A binder for this bacterial GNAT family acetyltransferase faces a chemically mixed site. An exposed strand offers backbone hydrogen bonds, while the surface around it mixes aromatic rings with charged groups that are costly to take out of water.

Target sequence: MNCEVNQTDTIWYSDNPNDMQLAVIHGYLTRSYWALGISDSLVEQSLKHSLCFGAFIGQQQIAFARVISDFSTFAYLADVFVLEGYRGLGISKQLIANILRHKNLQGLRRFMLCTSDAHGLYQQFGFTQAEQPQNLMALHRTTIYS

Starting minibinder, 72 residues: MRQLLLEPKLKEIVKNATGREIDISDDDILSYKETDKGATYLLKDSNGNYVEVSFEDDIVTIFDFRELLDNQ

A model of the two together, with the target as the first chain:
Amino acid sequence: MNCEVNQTDTIWYSDNPNDMQLAVIHGYLTRSYWALGISDSLVEQSLKHSLCFGAFIGQQQIAFARVISDFSTFAYLADVFVLEGYRGLGISKQLIANILRHKNLQGLRRFMLCTSDAHGLYQQFGFTQAEQPQNLMALHRTTIYS
Amino acid sequence: MRQLLLEPKLKEIVKNATGREIDISDDDILSYKETDKGATYLLKDSNGNYVEVSFEDDIVTIFDFRELLDNQ
């Protein structure tokens, strides 16, 4: 450990692309169930085209989310995770709060996400099941990274 | 007299949370809002971007509000 780094327990949050740590983000996503096997170059491309949000302790990234948006009409929330050792600390809730208050993400007609297991988290912020879910269609290639 | 020390406090908040020094002066701080839970600073960084730093209940959030451009 570097002695000059004043490590604190303070969790800080940022949307600056220069704060995002590709090795951490790729390392999690490539073993996640929704992006198993994704390459680091694909992750890097996705970050380049998204508004990215992170949580950090000192110089270590511990959580991530990204928003795909035209900053005018629509957004999609993707790739939300907290590293396993840092769960239960309210970090996901703070990331979502930061995203929803963000100046560049105001005034959107629709803000969407998909979740298999975190409905309660997003409901706290007013997300609901889509009003007419039968109107949503997807072309889903579940084995593309295999 | 008087424009006392917003910059040193902001620098300390950022240094304590991130380990980084930010390169700003009091003239770069455009507004300051204090609450019973903390403070929010709006500043213009050396690249001309608006940056918001908030510190509330030991949570530090740093937003870089780069201008939206048609062609990005």

Every structure and binding effect described here is predicted by computation, not measured. Each design is compared with its parent, the best design up to that point. Edits are always in the binder, and target residues are labelled as such.

## Design 1

The edit p.Ile62Tyr falls in the binder's fourth strand, where Ile62 rests against target Trp12 and pairs its backbone with target Tyr13 and Asp15. The predicted interaction suffers, and the parent stays. The variant cannot be placed reliably, perhaps because a bulky ring disturbs the strand pairing.

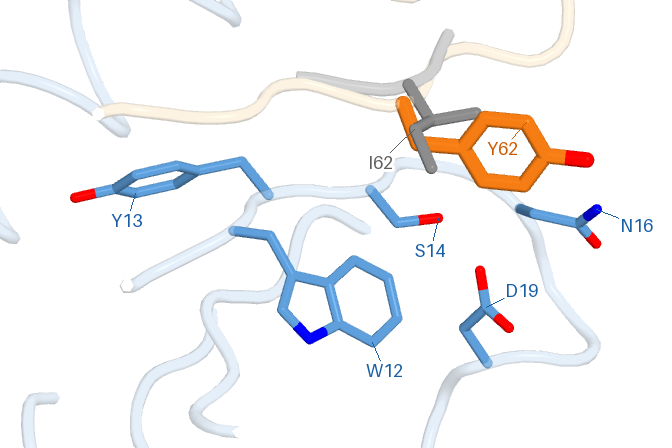
p.Ile62Tyr near target Trp12, Tyr13 and Ser14, with the old side chain gray, the new one orange and target residues blue. These views use one predicted model apiece and draw its polar contacts as dashes; the text goes by what most predictions agree on, which may be fewer bonds.

## Design 2

In the same strand, p.Phe63Lys/p.Phe65Glu replaces two rings with charges. Phe63 sits among target Asp15, Phe53, Asn98, Arg101 and His102, and Phe65 lies against target His102 and Lys103. Grafting the pair onto the parent loosens its predicted grip, so neither is kept. No dependable pose emerges. Burying charges here is probably costly, though the two effects cannot be separated.

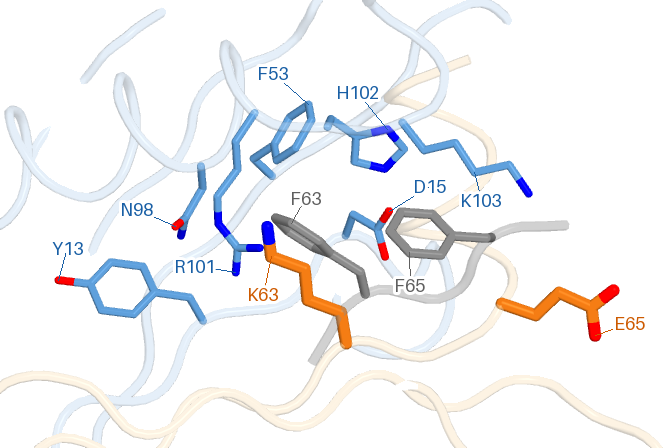
p.Phe63Lys/p.Phe65Glu laid onto the parent's pose, with target Phe53, Arg101, His102 and Lys103.

## Design 3

The edit p.Thr18Ile alters a residue in the first helix that touches target Trp12. Its computed effect on binding is detrimental, and it is dropped. The binding geometry becomes uncertain; threonine's smaller size or its hydroxyl may matter.

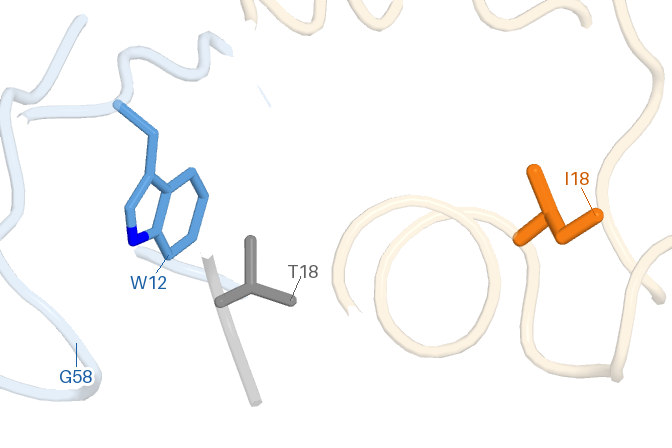
p.Thr18Ile laid onto the parent's pose, near target Trp12 and Gly58.

## Design 4

Given p.Phe65Tyr, which adds a hydroxyl to the ring lying against target His102 and Lys103, the model expects improved binding. This becomes the parent. Tyr65 keeps both contacts, while binder Leu68 leaves target Phe71 and Asn104. A ring with a polar tip may suit this polar loop, although no new hydrogen bond appears to explain the gain.

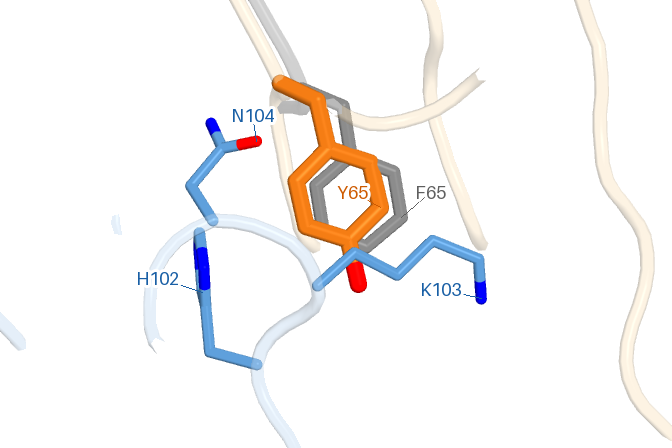
p.Phe65Tyr beside target His102, Lys103 and Asn104.

## Design 5

The set p.Arg20His/p.Ile62Lys/p.Asp70Gln alters a loop arginine that forms a salt bridge with target Asp19, the strand-pairing isoleucine, and a loop aspartate that grazes target Lys103. For predicted binding, it is strongly detrimental and is discarded. The complex has no trustworthy arrangement. Losing the bridge and putting a charge in the paired strand are both plausible causes.

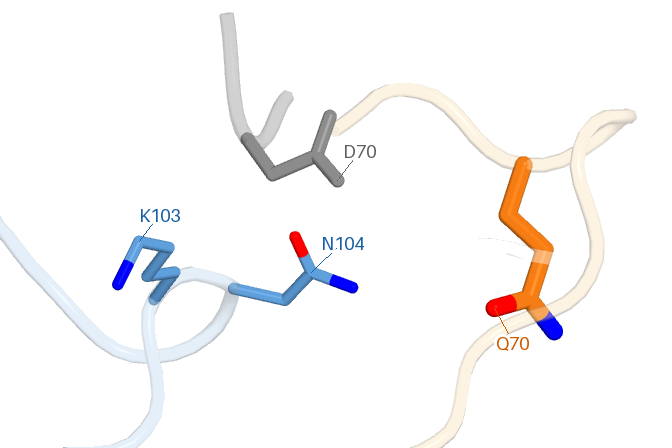
p.Asp70Gln laid onto the parent's pose, near target Lys103 and Asn104.

## Design 6

The pair p.Asp58Asn/p.Asn71Ile changes two loop residues: Asp58 brushes target Thr10, and Asn71 has no lasting partner on the target. The change seems to help predicted binding, and both edits carry forward. Asn58 only skims target Thr10 and Ile11, and Ile71 stays free, so the contacts leave the gain unexplained.

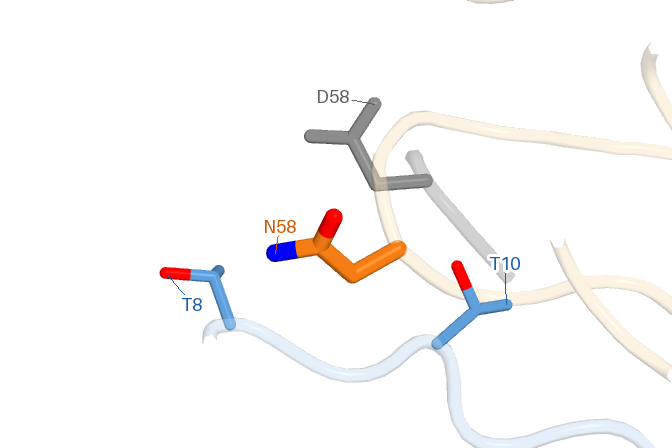
p.Asp58Asn near target Thr8 and Thr10.

## Design 7

In the third strand, p.Glu52Ala removes the carboxylate that forms a salt bridge with target Arg101. The modelled interaction suffers badly, and Glu52 stays. Alanine makes no steady contact, and binder Ser54 also loses its hydrogen bond to that arginine. Leaving the positive charge without either partner probably accounts for the loss.

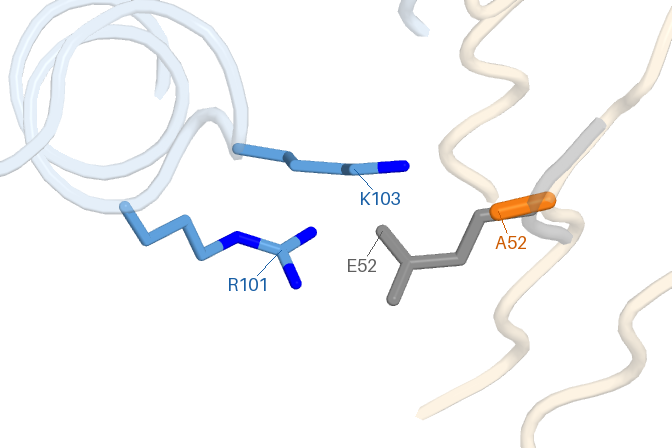
p.Glu52Ala near target Arg101 and Lys103.

## Design 8

The edit p.Arg20Tyr puts a ring in place of the arginine paired with target Asp19. Grafting it onto the parent weakens the expected grip, so it is set aside. Tyr20 leans on target Gln59 and binder Ile62 regains target Trp12, but the salt bridge goes, as does the bond from binder Ser54 to target Arg101. The new packing seems a poor trade for those polar contacts.

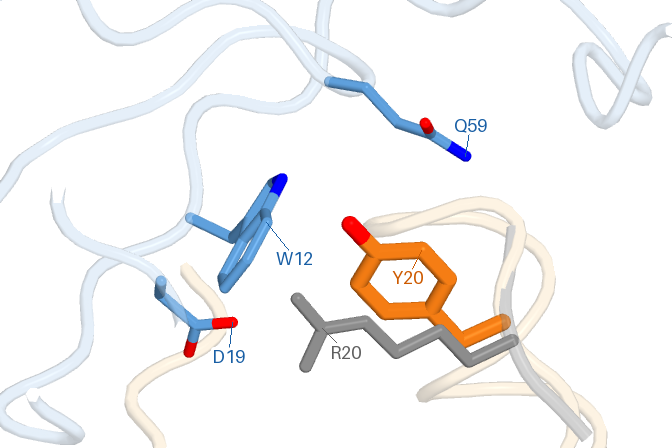
p.Arg20Tyr with target Trp12, Asp19 and Gln59.

## Design 9

The edit p.Ser54Asn enlarges the third-strand residue that hydrogen-bonds to target Arg101. Its predicted effect is about neutral, and the parent stands. Asn54 lies against the arginine without bonding to it, and binder contacts with target Thr10 and Ile11 fall away. The serine's hydrogen bond appears replaceable.

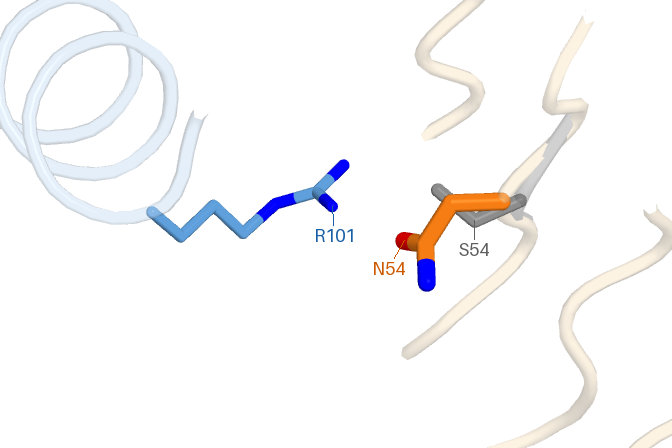
p.Ser54Asn beside target Arg101.

## Design 10

Given p.Ile62Ala, which trims the residue whose backbone pairs with target Tyr13 and Asp15, the model expects greatly diminished binding. Ile62 stays. No convincing pose is found, even though alanine has the same backbone groups. Since tyrosine also fares worse, isoleucine's compact, branched shape probably helps hold the strand in position.

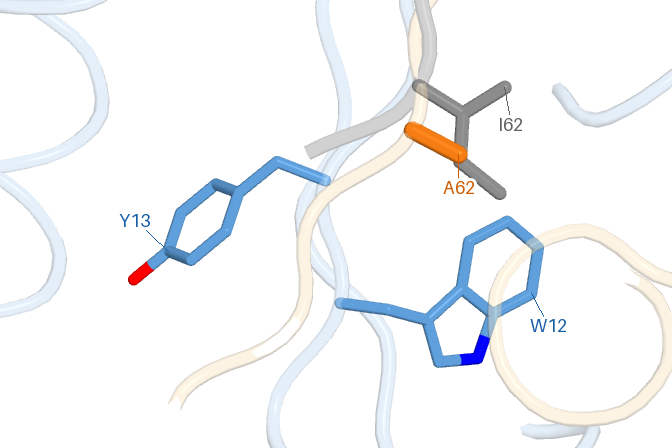
p.Ile62Ala laid onto the parent's pose, near target Trp12 and Tyr13.

## Design 11

The edit p.Ser54Ile makes the hydrogen-bonding neighbor of target Arg101 nonpolar. For computed binding it is beneficial, and it enters the parent. Ile54 rests against the arginine, whose salt bridge passes from binder Glu52 to binder Glu56, and binder Thr61 reaches target Asn98. Isoleucine likely covers the arginine's hydrocarbon stem better than serine or asparagine, while an acid still meets its charge.

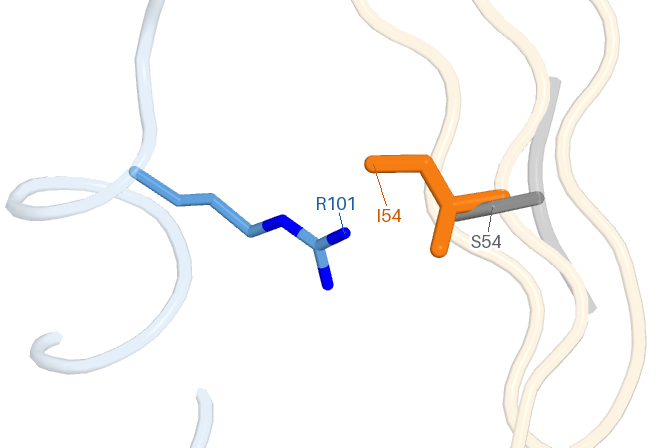
p.Ser54Ile beside target Arg101.

## Design 12

The set p.Leu5Thr/p.Thr18Lys/p.Phe63Ser spans both helix and strand. Leu5 has no regular target contact, Thr18 touches target Trp12 and makes a backbone hydrogen bond to target Gln59, and Phe63 occupies the patch around target Phe53. The change seems to hurt predicted binding severely and is not kept. The variant lacks a reliable pose; the missing ring is a suspect, but is not isolated here.

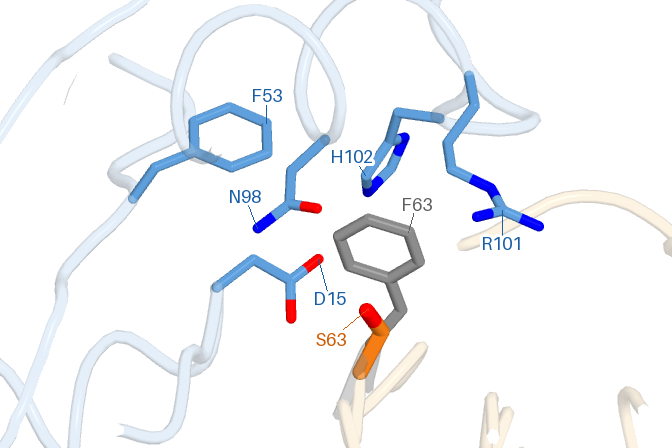
p.Phe63Ser laid onto the parent's pose, among target Asp15, Phe53, Asn98, Arg101 and His102.

## Design 13

In p.Ala39Gln/p.Asp64Thr/p.Asp70Glu, only Asp64 starts with steady target contacts: a backbone hydrogen bond to target Asp15, plus packing and a hydrogen bond with target Asn16. The predicted interaction benefits, and all three edits carry forward. Thr64 keeps everything but the bond to target Asn16, while Gln39 and Glu70 stay clear. Binder Arg20 gains target Trp12, and binder Tyr65 gains target Asn104. Threonine favors strands and removes a negative charge near target Asp15, which may help, but the credit belongs to the set.

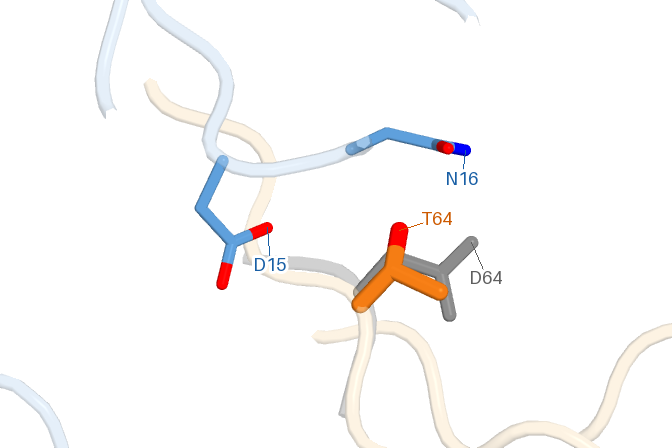
p.Asp64Thr beside target Asp15 and Asn16.

## Design 14

The pair p.Thr61Asn/p.Phe63Ser alters two residues on the same face of the fourth strand. Thr61 touches target Tyr13 and Asn98, and Phe63 covers target Phe53 and its neighbors. Grafting the pair onto the parent greatly loosens its modelled grip, and it is dropped. Asn61 hydrogen-bonds to target Asn98, but Ser63 merely grazes target Asp15, and binder Ile54 and Glu56 release target Arg101. The new bond apparently cannot offset so much lost contact.

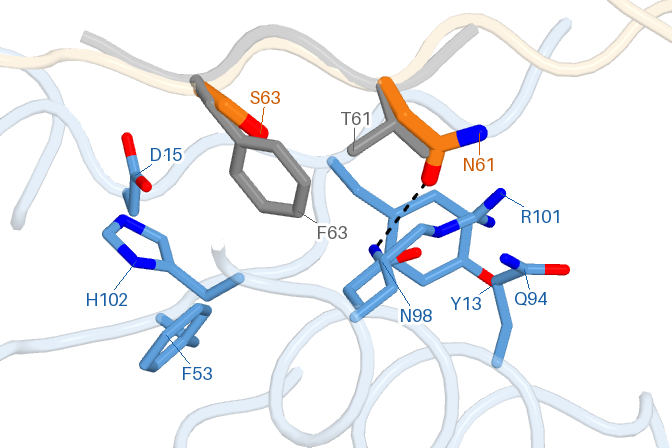
p.Thr61Asn/p.Phe63Ser with target Tyr13, Phe53, Asn98 and Arg101.

## Design 15

On its own, p.Phe63Asn swaps the ring among target Asp15, Phe53, Asn98, Arg101 and His102 for a small amide. The predicted effect is strongly detrimental, so Phe63 stays. Asn63 makes only glancing contact with target Asp15 and His102, and binder Thr64 leaves target Asn16. Despite its polar rim, this patch seems to need a large nonpolar group.

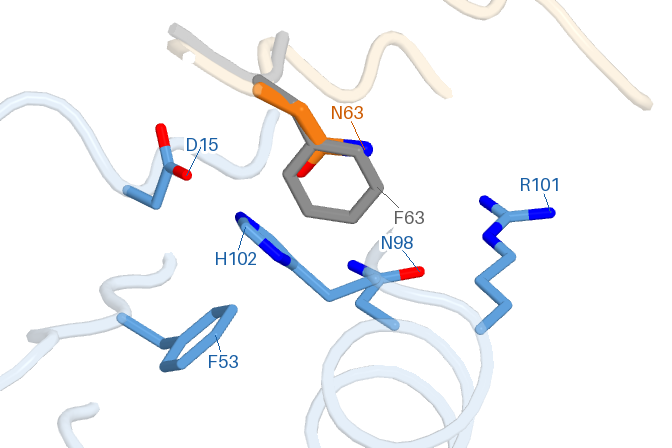
p.Phe63Asn among target Asp15, Phe53, Asn98, Arg101 and His102.

## Design 16

Given p.Thr61Asn alone, at the position touching target Tyr13 and Asn98, the model expects diminished binding. Thr61 is retained. Asn61 again bonds to target Asn98, yet binder Ile54 and Glu56 lose target Arg101, and binder Ile59 loses target Gln94. The added hydrogen bond seems to come at the expense of the surrounding fit.

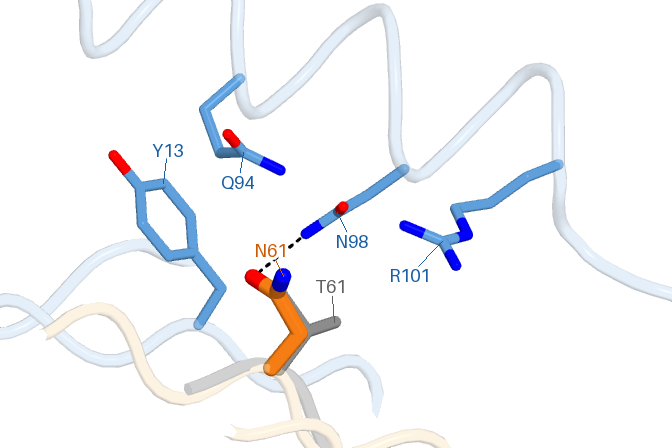
p.Thr61Asn with target Tyr13, Gln94, Asn98 and Arg101.

## Design 17

The pair p.Phe63Leu/p.Tyr65Phe makes the residue over target Phe53 aliphatic and strips the hydroxyl from the ring against target His102, Lys103 and Asn104. For predicted binding it is detrimental, and the parent stands. Leu63 keeps most of the patch but misses target Asn98, and Phe65 holds only target Lys103. New backbone bonds form to target His102 and Asn104, while binder Glu52 loses a salt bridge with target Lys103. Reverting position 65 may itself cost something, so leucine's share is unclear.

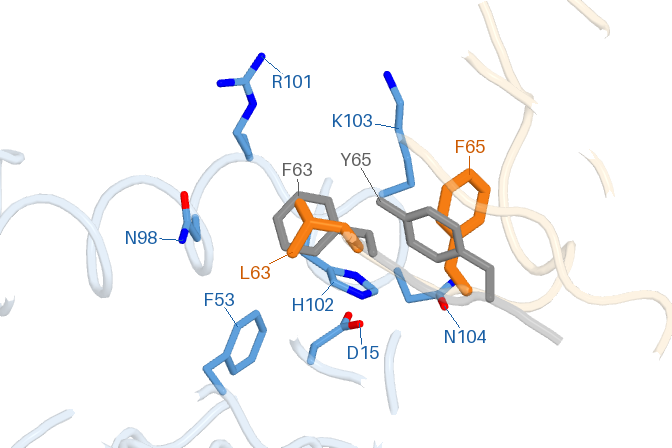
p.Phe63Leu/p.Tyr65Phe with target Phe53, Asn98, His102, Lys103 and Asn104.

## Design 18

The set p.Thr18Lys/p.Leu43Tyr/p.Phe63Ser changes the threonine against target Trp12 and Gln59, a second-strand leucine with no steady target contact, and the ring over target Phe53. It seems to hurt computed binding considerably and is discarded. Lys18 stays on target Trp12 and forms a salt bridge with target Asp19, and Tyr43 remains uninvolved. Ser63 scarcely reaches the target, and binder Ile54 and Glu56 lose target Arg101, which probably outweighs the new bridge.

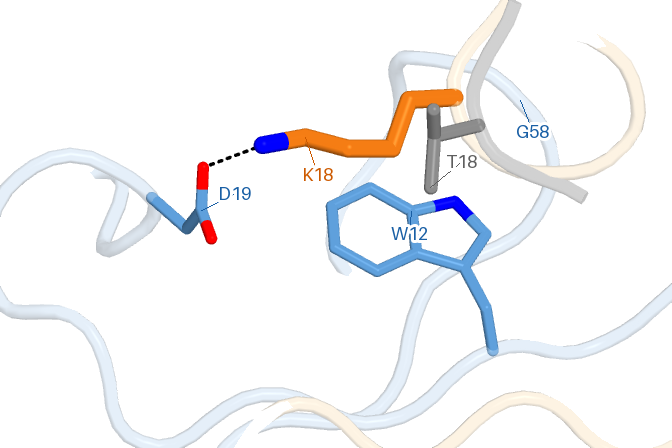
p.Thr18Lys with target Trp12, Asp19 and Gly58.

## Design 19

The pair p.Thr18Lys/p.Phe63Ser replaces the same partners of target Trp12 and Phe53 while leaving Leu43 intact. The predicted interaction suffers, though less heavily, and the parent stays. Lys18 again pairs with target Asp19, Ser63 only brushes target Asp15 and His102, and the hold on target Arg101 is lost. The milder decline suggests that Tyr43 adds a cost in this background, although it makes no steady target contact that would explain one.

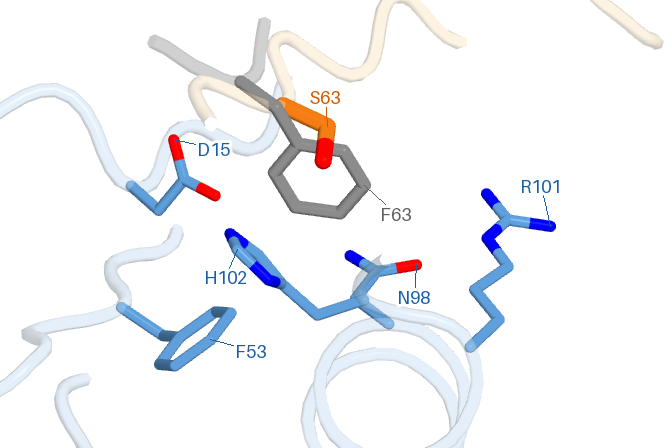
p.Phe63Ser among target Asp15, Phe53, Asn98, Arg101 and His102.

## What the target wants

The best overall is design 13, which carries p.Ala39Gln/p.Ser54Ile/p.Asp58Asn/p.Asp64Thr/p.Phe65Tyr/p.Asp70Glu/p.Asn71Ile. Its interface is modelled with confidence, and its predicted binding is far better than that of the starting design.

Final sequence: MRQLLLEPKLKEIVKNATGREIDISDDDILSYKETDKGQTYLLKDSNGNYVEVIFEDNIVTIFTYRELLEIQ

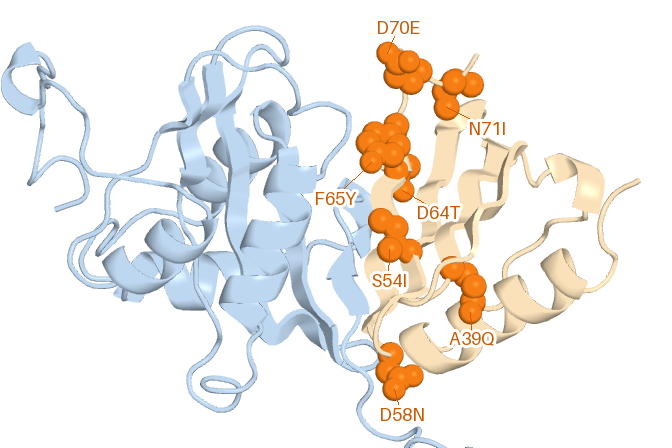
The final complex, with the target pale blue, the binder pale orange and side chains that differ from the start as orange spheres.

The predictions favor a binder strand that pairs with target Tyr13 and Asp15 through the backbone of Val60, Ile62 and Thr64. Along it, they prefer isoleucine at 62, threonine at 61, phenylalanine at 63 over target Phe53, and tyrosine at 65 against target His102, Lys103 and Asn104.

Target Arg101 appears to want both nonpolar cover and an acidic partner, supplied by binder Ile54 and Glu56, while binder Glu52 meets target Lys103. On the other flank, binder Ala17, Thr18 and Arg20 surround target Trp12, with the arginine also pairing with target Asp19.

The predictions disfavor small polar residues at binder position 63, alanine or tyrosine at 62, isoleucine at 18, and leaving target Arg101 or Asp19 without an opposite charge. They give little reason to add a hydrogen bond or salt bridge if the surrounding packing is lost with it.